Researcher: The target is an AcrR family transcriptional regulator from an unclassified Lactobacillus, possibly just one domain, and the binder is a 67-residue minibinder.

Target: MNGKQKIAEQSRVWLWESLLKLLETNDYSEITITEIAQHADLTRKTFYNSFKNKDELLAYGYLKIIDTFIHEMVKIPLTERTAEHSLELFVNFWWDQKSFIQLLMRKKIYQKFMEVWQEQAINRYLEYNTTWKSNDPLENKFQASFVFGGLSNILATWLSSDEPMPPDQMMELIMKIIPK

Starting binder: GLSPNARRQARFLKMLFLFGMPPEEAERTERELDAIFEEEEARTGGNATLESLERAALDVLREVERR

Predicted complex (target, then binder):
């Protein structure tokens, strides 16, 4: 990343942190671009250098968190990347992010998170699936959509409770309900 | 070939194992995994499970890690 890209990325991070902070006490629809920029000690012009609107900023922040999860998934050695171990990472990672997920649901912006999540799963699936199309590429695409869509709905159902069950109990439940 | 159940499980496992892998390596690894999954289905008389397919894949995955 060159110096100009580094500076632009830093502004995007500050704008994202500002939006998260404003969401703690404000509804998303009521937060203005001016408020986001001012809270970050930046200008409206700096916001528009990075994003067309609030929804693009929101998607950027969602992508950062999803990319962190995917990075952790890929770190699991292949010989240890069993279905059970992969699900365990999923459950534990998003448990550590439960306050964030609960905020998104409270502020009624979780649907956008599901969209970004599913788009990332499909894009990454298609990226390597151009080489993994020896069977039925449409079937592979819809299977990925089913798996990642289902996981995002499980996440919402689990963490919407006032007292969500702890990760080990959630793991036990998921292992019973996934296709074997 | 694989039974319908084993086919679904093999497809799911390939999604996990090949995710993030460079395209040429993913294609090679997929072929090796498919061969091992077919061997496991035959060995179990059409009764391969998710766990048995995972175990069968270990030697392939160890070799991929070494490359």
């Amino acid at each position: 990343m060159n110096g100009k890209q580094k500076i632009a990325e830093q502004s995007r991070v500050w704008l994202w942190e500002s939006l998260l902070k404003l969401l703690e006490t404000n509804d998303y629809s009521e937060i203005t671009i001016t408020e986001i920029a001012q809270h970050a000690d930046l200008t409206r012009k700096t916001f528009y250098n990075s994003f067309k609107n609030k929804d693009e900023l929101l998607a950027y922040g969602y992508l950062k968190i999803i990319d962190t999860f995917i990075h952790e998934m890929v770190k699991i050695p292949l010989t240890e990347r069993t279905a059970e171990h992969s699900l365990e990472l999923f459950v534990n990672f998003w448990w550590d992010q439960k306050s964030f997920i609960q905020l998104l649901m409270r502020k009624k912006i979780y649907q956008k998170f599901m969209e970004v999540w599913q788009e990332q799963a499909i894009n990454r699936y298609l990226e390597y699936n151009t080489t993994w199309k020896s069977n039925d590429p449409l079937e592979n695409k819809f299977q990925a959509s089913f798996v990642f869509g289902g996981l995002s709905n499980i996440l919402a159902t689990w963490l919407s409770s006032d007292e969500p069950m702890p990760p080990d109990q959630m793991m036990e439940l998921i292992m019973k309900i996934i296709p074997k | 070939g694989l039974s319908p159940n084993a086919r679904r499980q093999a497809r799911f496992l390939k999604m996990l194992f090949l995710f993030g892998m460079p395209p040429e390596e993913a294609e090679r690894t997929e072929r090796e995994l498919d061969a091992i999954f077919e061997e496991e289905e035959a060995r179990t008389g059409g009764n391969a499970t998710l766990e048995s397919l995972e175990r069968a894949a270990l030697d392939v995955l160890r070799e991929v890690e070494r490359r």

What is the site like?

Modeller: It is largely helical, with nonpolar residues such as the target's I70, V147 and F148, bordered by loops around R81 and K180. All structures and binding changes here come from a model judging predicted interfaces, and none is measured.

Researcher: What does N5D/E30Q do to the binder?

Modeller: It is expected to hurt. Binder N5 only grazes target K180, while E30 hydrogen-bonds to and rests against target W132. The variant cannot be placed reliably, so neither mutation can be singled out.

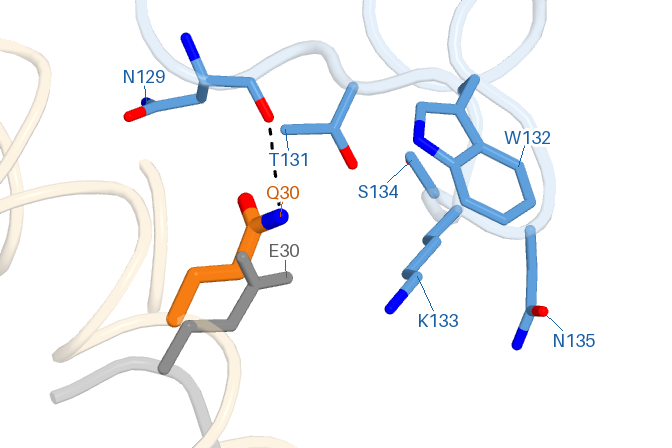
E30Q near target W132, with the old side chain gray, the new one orange and target residues blue. Dashes in these pictures mark polar contacts in a single prediction; the text counts only contacts that most of the models share.

Researcher: And L16A?

Modeller: That comes out far behind in the prediction. L16, in the binder's first helix, lies against target A83 and S86, and its backbone hydrogen-bonds to R81. With alanine the binding position becomes uncertain, suggesting that this bulk anchors the helix.

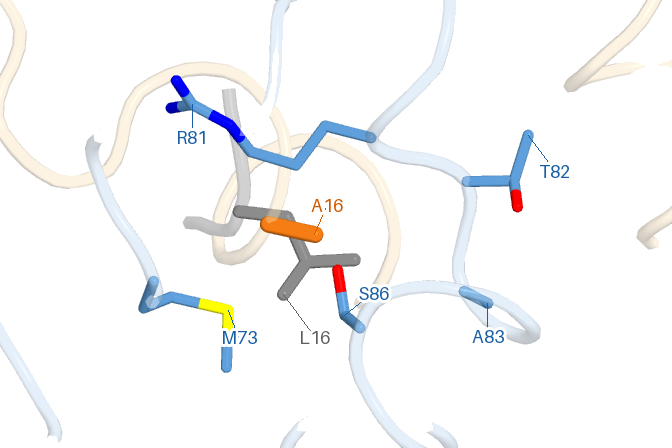
L16A beside target R81, A83 and S86.

Researcher: What about Q9I?

Modeller: It is expected to help greatly and becomes the template. Glutamine touches target K180 and hydrogen-bonds to its backbone. Isoleucine gives up that bond but meets both P179 and K180, whose ring and aliphatic stem probably suit a nonpolar neighbor. Binder M21 and L50 also gain contact with target L78 and A83, respectively.

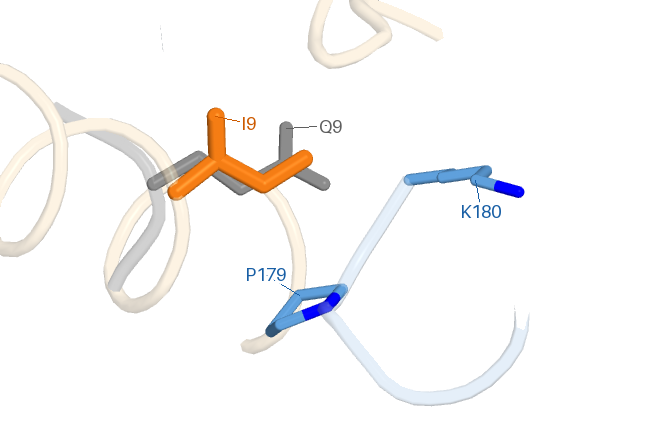
Q9I beside target P179 and K180.

Researcher: How does M15F fare on that template?

Modeller: It falls behind in the prediction. Methionine, in the first helix, reaches target Y125, A144, V147 and F148; phenylalanine keeps only the aromatic partners. A flexible chain seems to fit here better than a rigid ring.

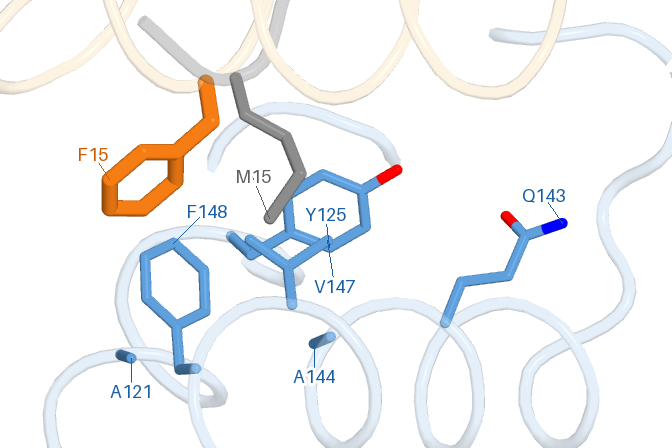
M15F among target Y125, A144, V147 and F148.

Researcher: What happens with L16M?

Modeller: The mutation is expected to hurt. Methionine keeps target S86 and reaches L87, but loses A83 and the backbone hydrogen bond to R81. The extra reach apparently does not repay those losses.

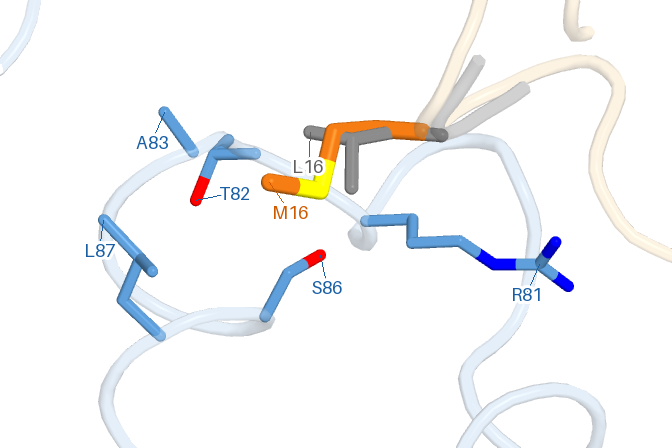
L16M with target R81, A83, S86 and L87.

Researcher: And P22L/P23M, where the binder's second helix begins?

Modeller: The pair comes out behind in the prediction. Both prolines only skim the target near Y128. Methionine does likewise and leucine finds no lasting partner, so the contacts explain little. The prolines may help shape the turn.

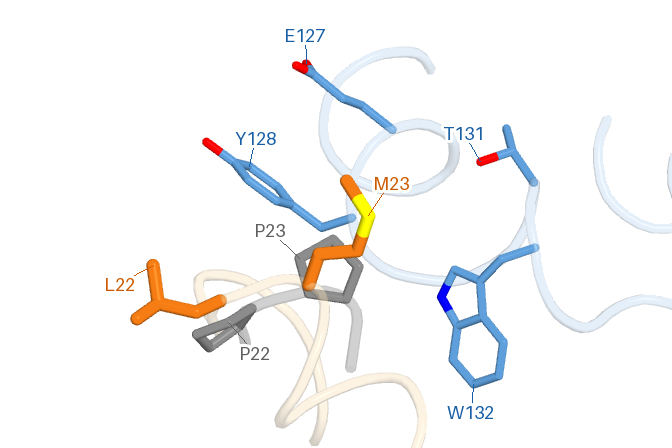
P22L/P23M near target E127, Y128 and T131.

Researcher: What does E65N do?

Modeller: It is expected to hurt. E65, late in the third helix, lies against target P77 and L78 and hydrogen-bonds to the L78 backbone. Asparagine only brushes L78 and T79, perhaps because it is too short.

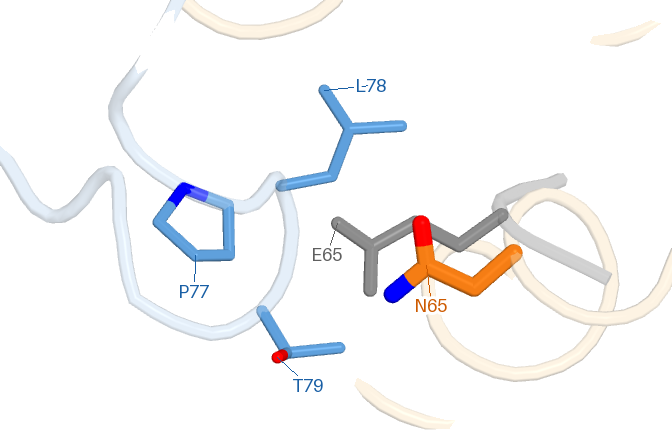
E65N beside target P77, L78 and T79.

Researcher: How about R11A/F19M?

Modeller: This variant comes out ahead in the prediction and becomes the template. In the first helix, alanine gives up arginine's salt bridge to target E139. In the following loop, methionine keeps phenylalanine's contacts with target I70 and V74 and trades R124 for M73, a more uniformly nonpolar setting. Binder F12 also gains target L87. Neither mutation appears alone, so the credit stays with the pair.

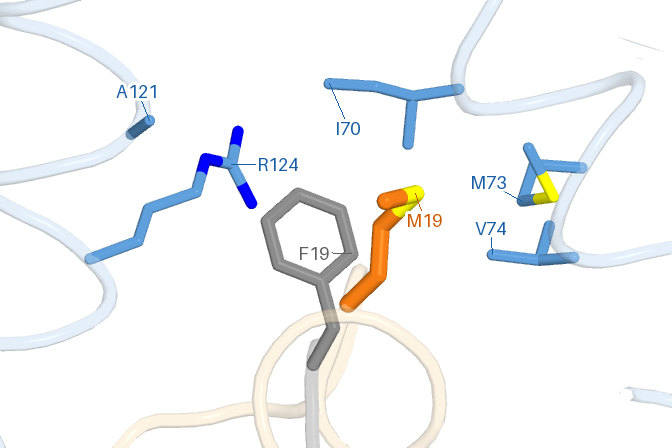
F19M among target I70, M73, V74 and R124.

Researcher: What does L16F do in that background?

Modeller: It is expected to help, and it joins the template. Phenylalanine retains target S86 and the backbone bond to R81, while adding nonpolar contact with M73, R81 and L87. The binder shifts, bringing its F12 against target L151 and I178. Since alanine and methionine both trail leucine in earlier backgrounds, I infer that this spot rewards bulk that preserves the backbone bond.

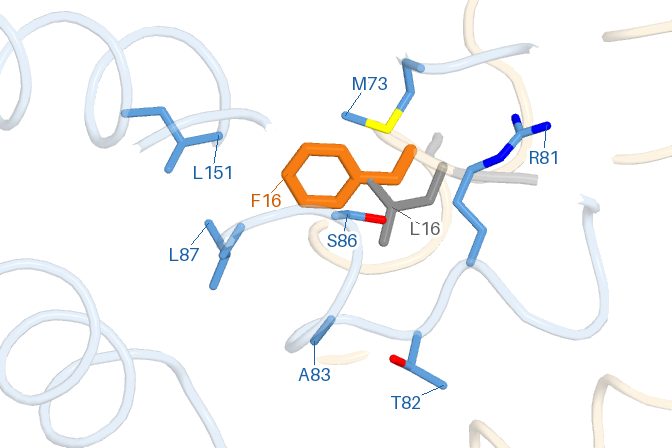
L16F among target M73, R81, S86 and L87.

Researcher: And L58T?

Modeller: The prediction is about level, so the template stays. Leucine, in the third helix, rests on target T79, which the smaller threonine hardly reaches. That contact seems to contribute little.

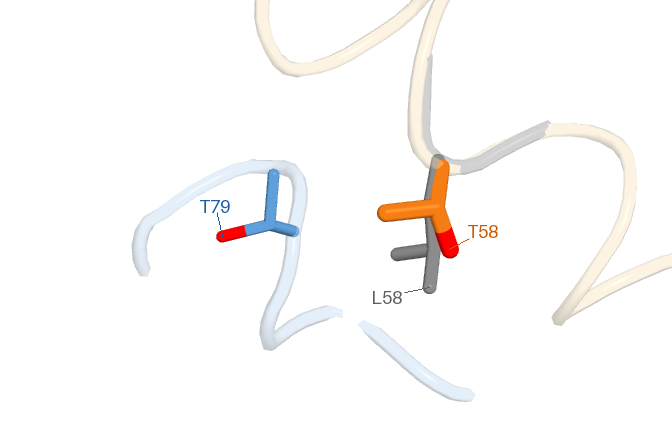
L58T beside target T79.

Researcher: What about L18I/V64F?

Modeller: Together they are expected to hurt badly. In the first helix, isoleucine meets target Y125 where leucine meets R124. In the third, phenylalanine loses valine's hold on target L78. Binder E30 also loses its hydrogen bond to Y125. Either the altered branching or the bulky ring could be disturbing the fit.

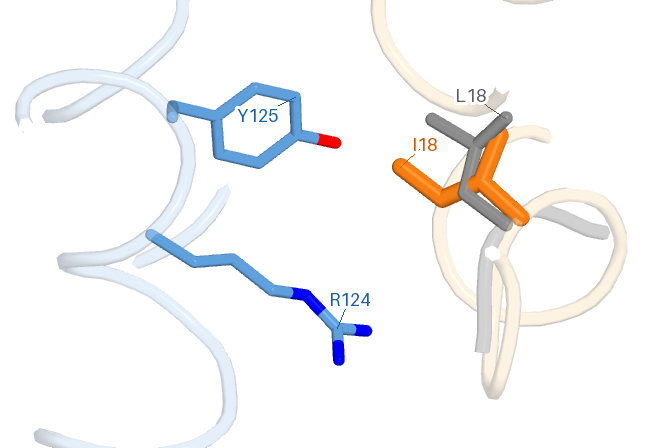
L18I beside target R124 and Y125.

Researcher: How does A11Y/G20W do?

Modeller: It lands far behind in the prediction. Tyrosine keeps alanine's contact with target Q143, adds W132 and hydrogen-bonds to N140. Tryptophan, replacing a loop glycine that scarcely meets the target, covers I70, M73, V74 and R124. But the binder shifts: its F12 loses target L151, and its F16 loses the packing with M73 and R81. The new bulk may gain contacts by unseating more valuable ones.

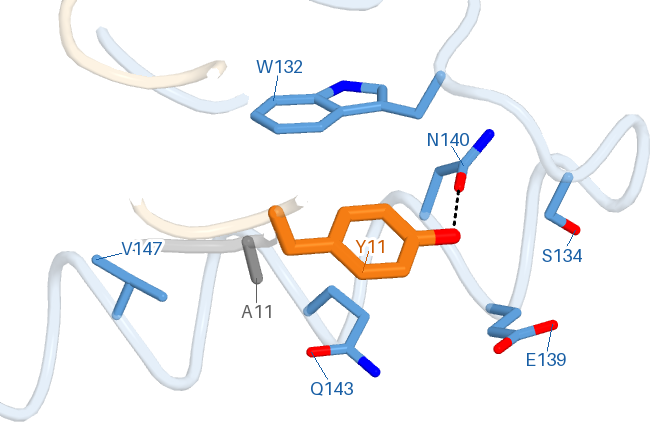
A11Y near target W132, N140 and Q143.

Researcher: And K14L?

Modeller: That mutation is expected to hurt. K14, in the first helix, hydrogen-bonds to target N140, which leucine cannot do, and it finds no stable substitute. Binder R7 also loses its salt bridge to target E139, and F12 loses V147 and L151. This edge appears to prefer a polar partner.

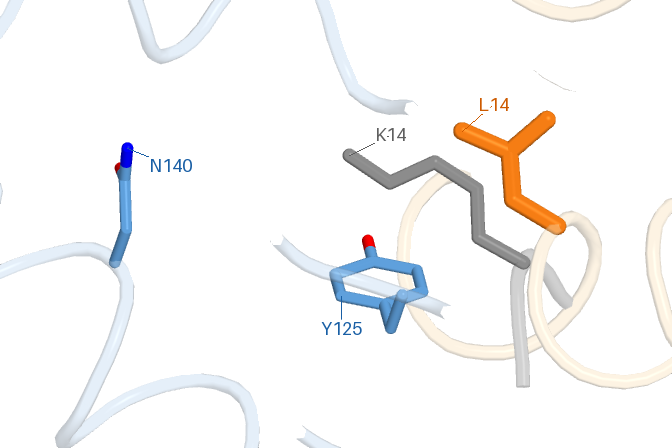
K14L near target Y125 and N140.

Researcher: What does F12I change?

Modeller: Predicted binding hardly moves, and the template keeps phenylalanine. Its ring, on the first helix, spans target A83, L87, V147, L151 and I178. Isoleucine retains only V147 and I178 and adds P179. The contacts don't explain why this costs so little, but an aromatic ring seems optional.

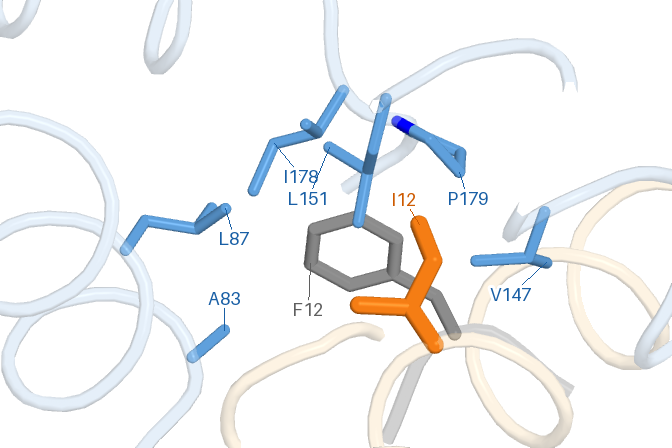
F12I among target L87, V147, L151, I178 and P179.

Researcher: What about F17E/E30V?

Modeller: A large setback is expected. In the template, F17 on the first helix lies against target R81, while E30 on the second forms a salt bridge with target R124 and hydrogen bonds with Y125 and N140. The variant has no dependable placement. Valine cannot make those bonds, but losing the ring could matter too.

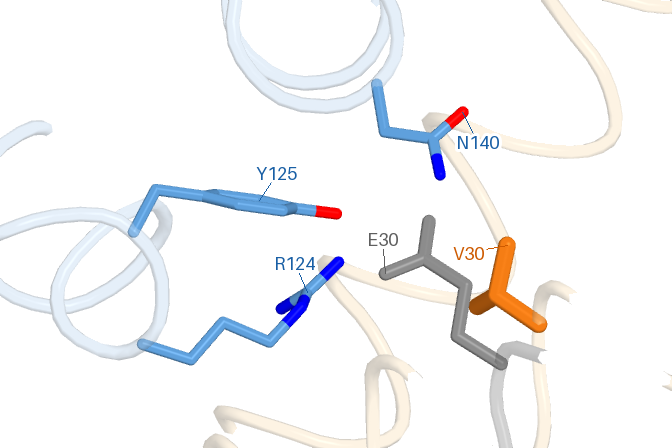
E30V near target R124, Y125 and N140, with the variant laid onto the template's pose.

Researcher: And E30Y/L50V?

Modeller: It comes out well behind in the prediction, by a large margin. Tyrosine leaves glutamate's polar network for target W132, and binder D34 loses its hydrogen bond to N140. In the third helix, valine loses leucine's contact with target A83 but keeps K180, adding a backbone hydrogen bond there. Every variant replacing E30 trails, which hints that the acid matters, though each carries another mutation.

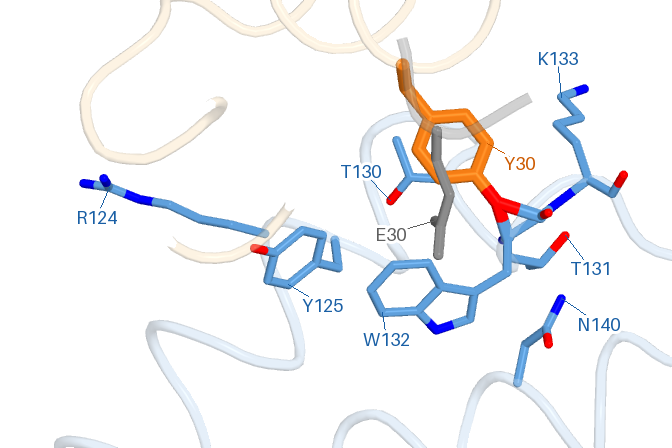
E30Y near target R124, Y125, W132 and N140.

Researcher: How does F17W fare?

Modeller: It is expected to make little difference, so the template stands. Tryptophan keeps target R81, hydrogen-bonds to its backbone and reaches L78. Meanwhile binder F16 loses its packing with R81 and L87, and M21 loses L78, so gains and losses may cancel.

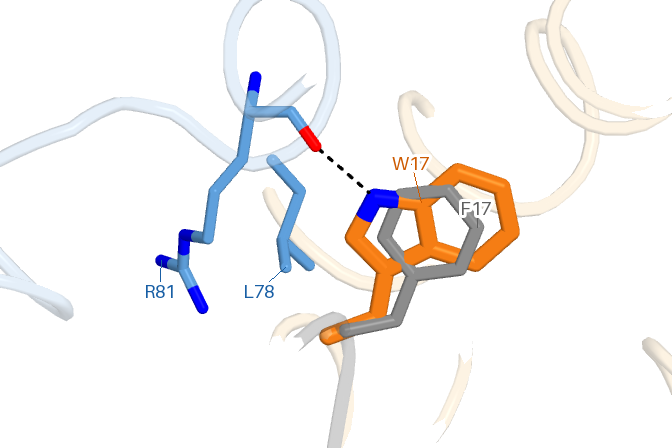
F17W beside target L78 and R81.

Researcher: Which design is best overall?

Modeller: The one carrying Q9I/R11A/L16F/F19M. It comes out far ahead of the start in the prediction, with a confidently modelled interface.

Final binder: GLSPNARRIAAFLKMFFLMGMPPEEAERTERELDAIFEEEEARTGGNATLESLERAALDVLREVERR

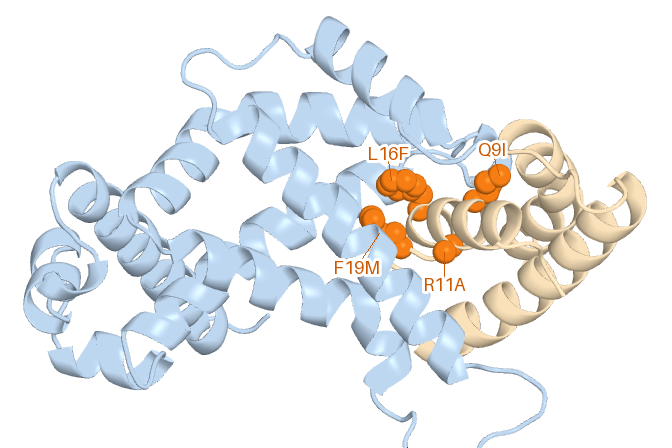
The final complex, with the target pale blue, the binder pale orange and side chains that differ from the start as orange spheres.

Researcher: So what does this target want from a binder?

Modeller: The predictions favor a nonpolar face along the binder's first helix and the loop after it. That means isoleucine at 9 against target P179 and K180, phenylalanine or isoleucine at 12 by V147 and I178, flexible methionine at 15 by V147 and F148, and phenylalanine at 16 among M73, R81, S86 and L87. Either phenylalanine or tryptophan serves at 17 beside R81. Methionine at 19, by target I70 and M73, is favored together with alanine at 11.

Around that face, they favor keeping polar partners: binder K14 for target N140, E65 for the L78 backbone and, less certainly, E30 for R124, Y125 and N140. They disfavor alanine or methionine at 16, phenylalanine at 15, leucine at 14 and asparagine at 65. They also caution against replacing the prolines at 22 and 23 together, combining L18I with V64F, or adding large rings at both 11 and 20, where new contacts come at the expense of the existing nonpolar fit.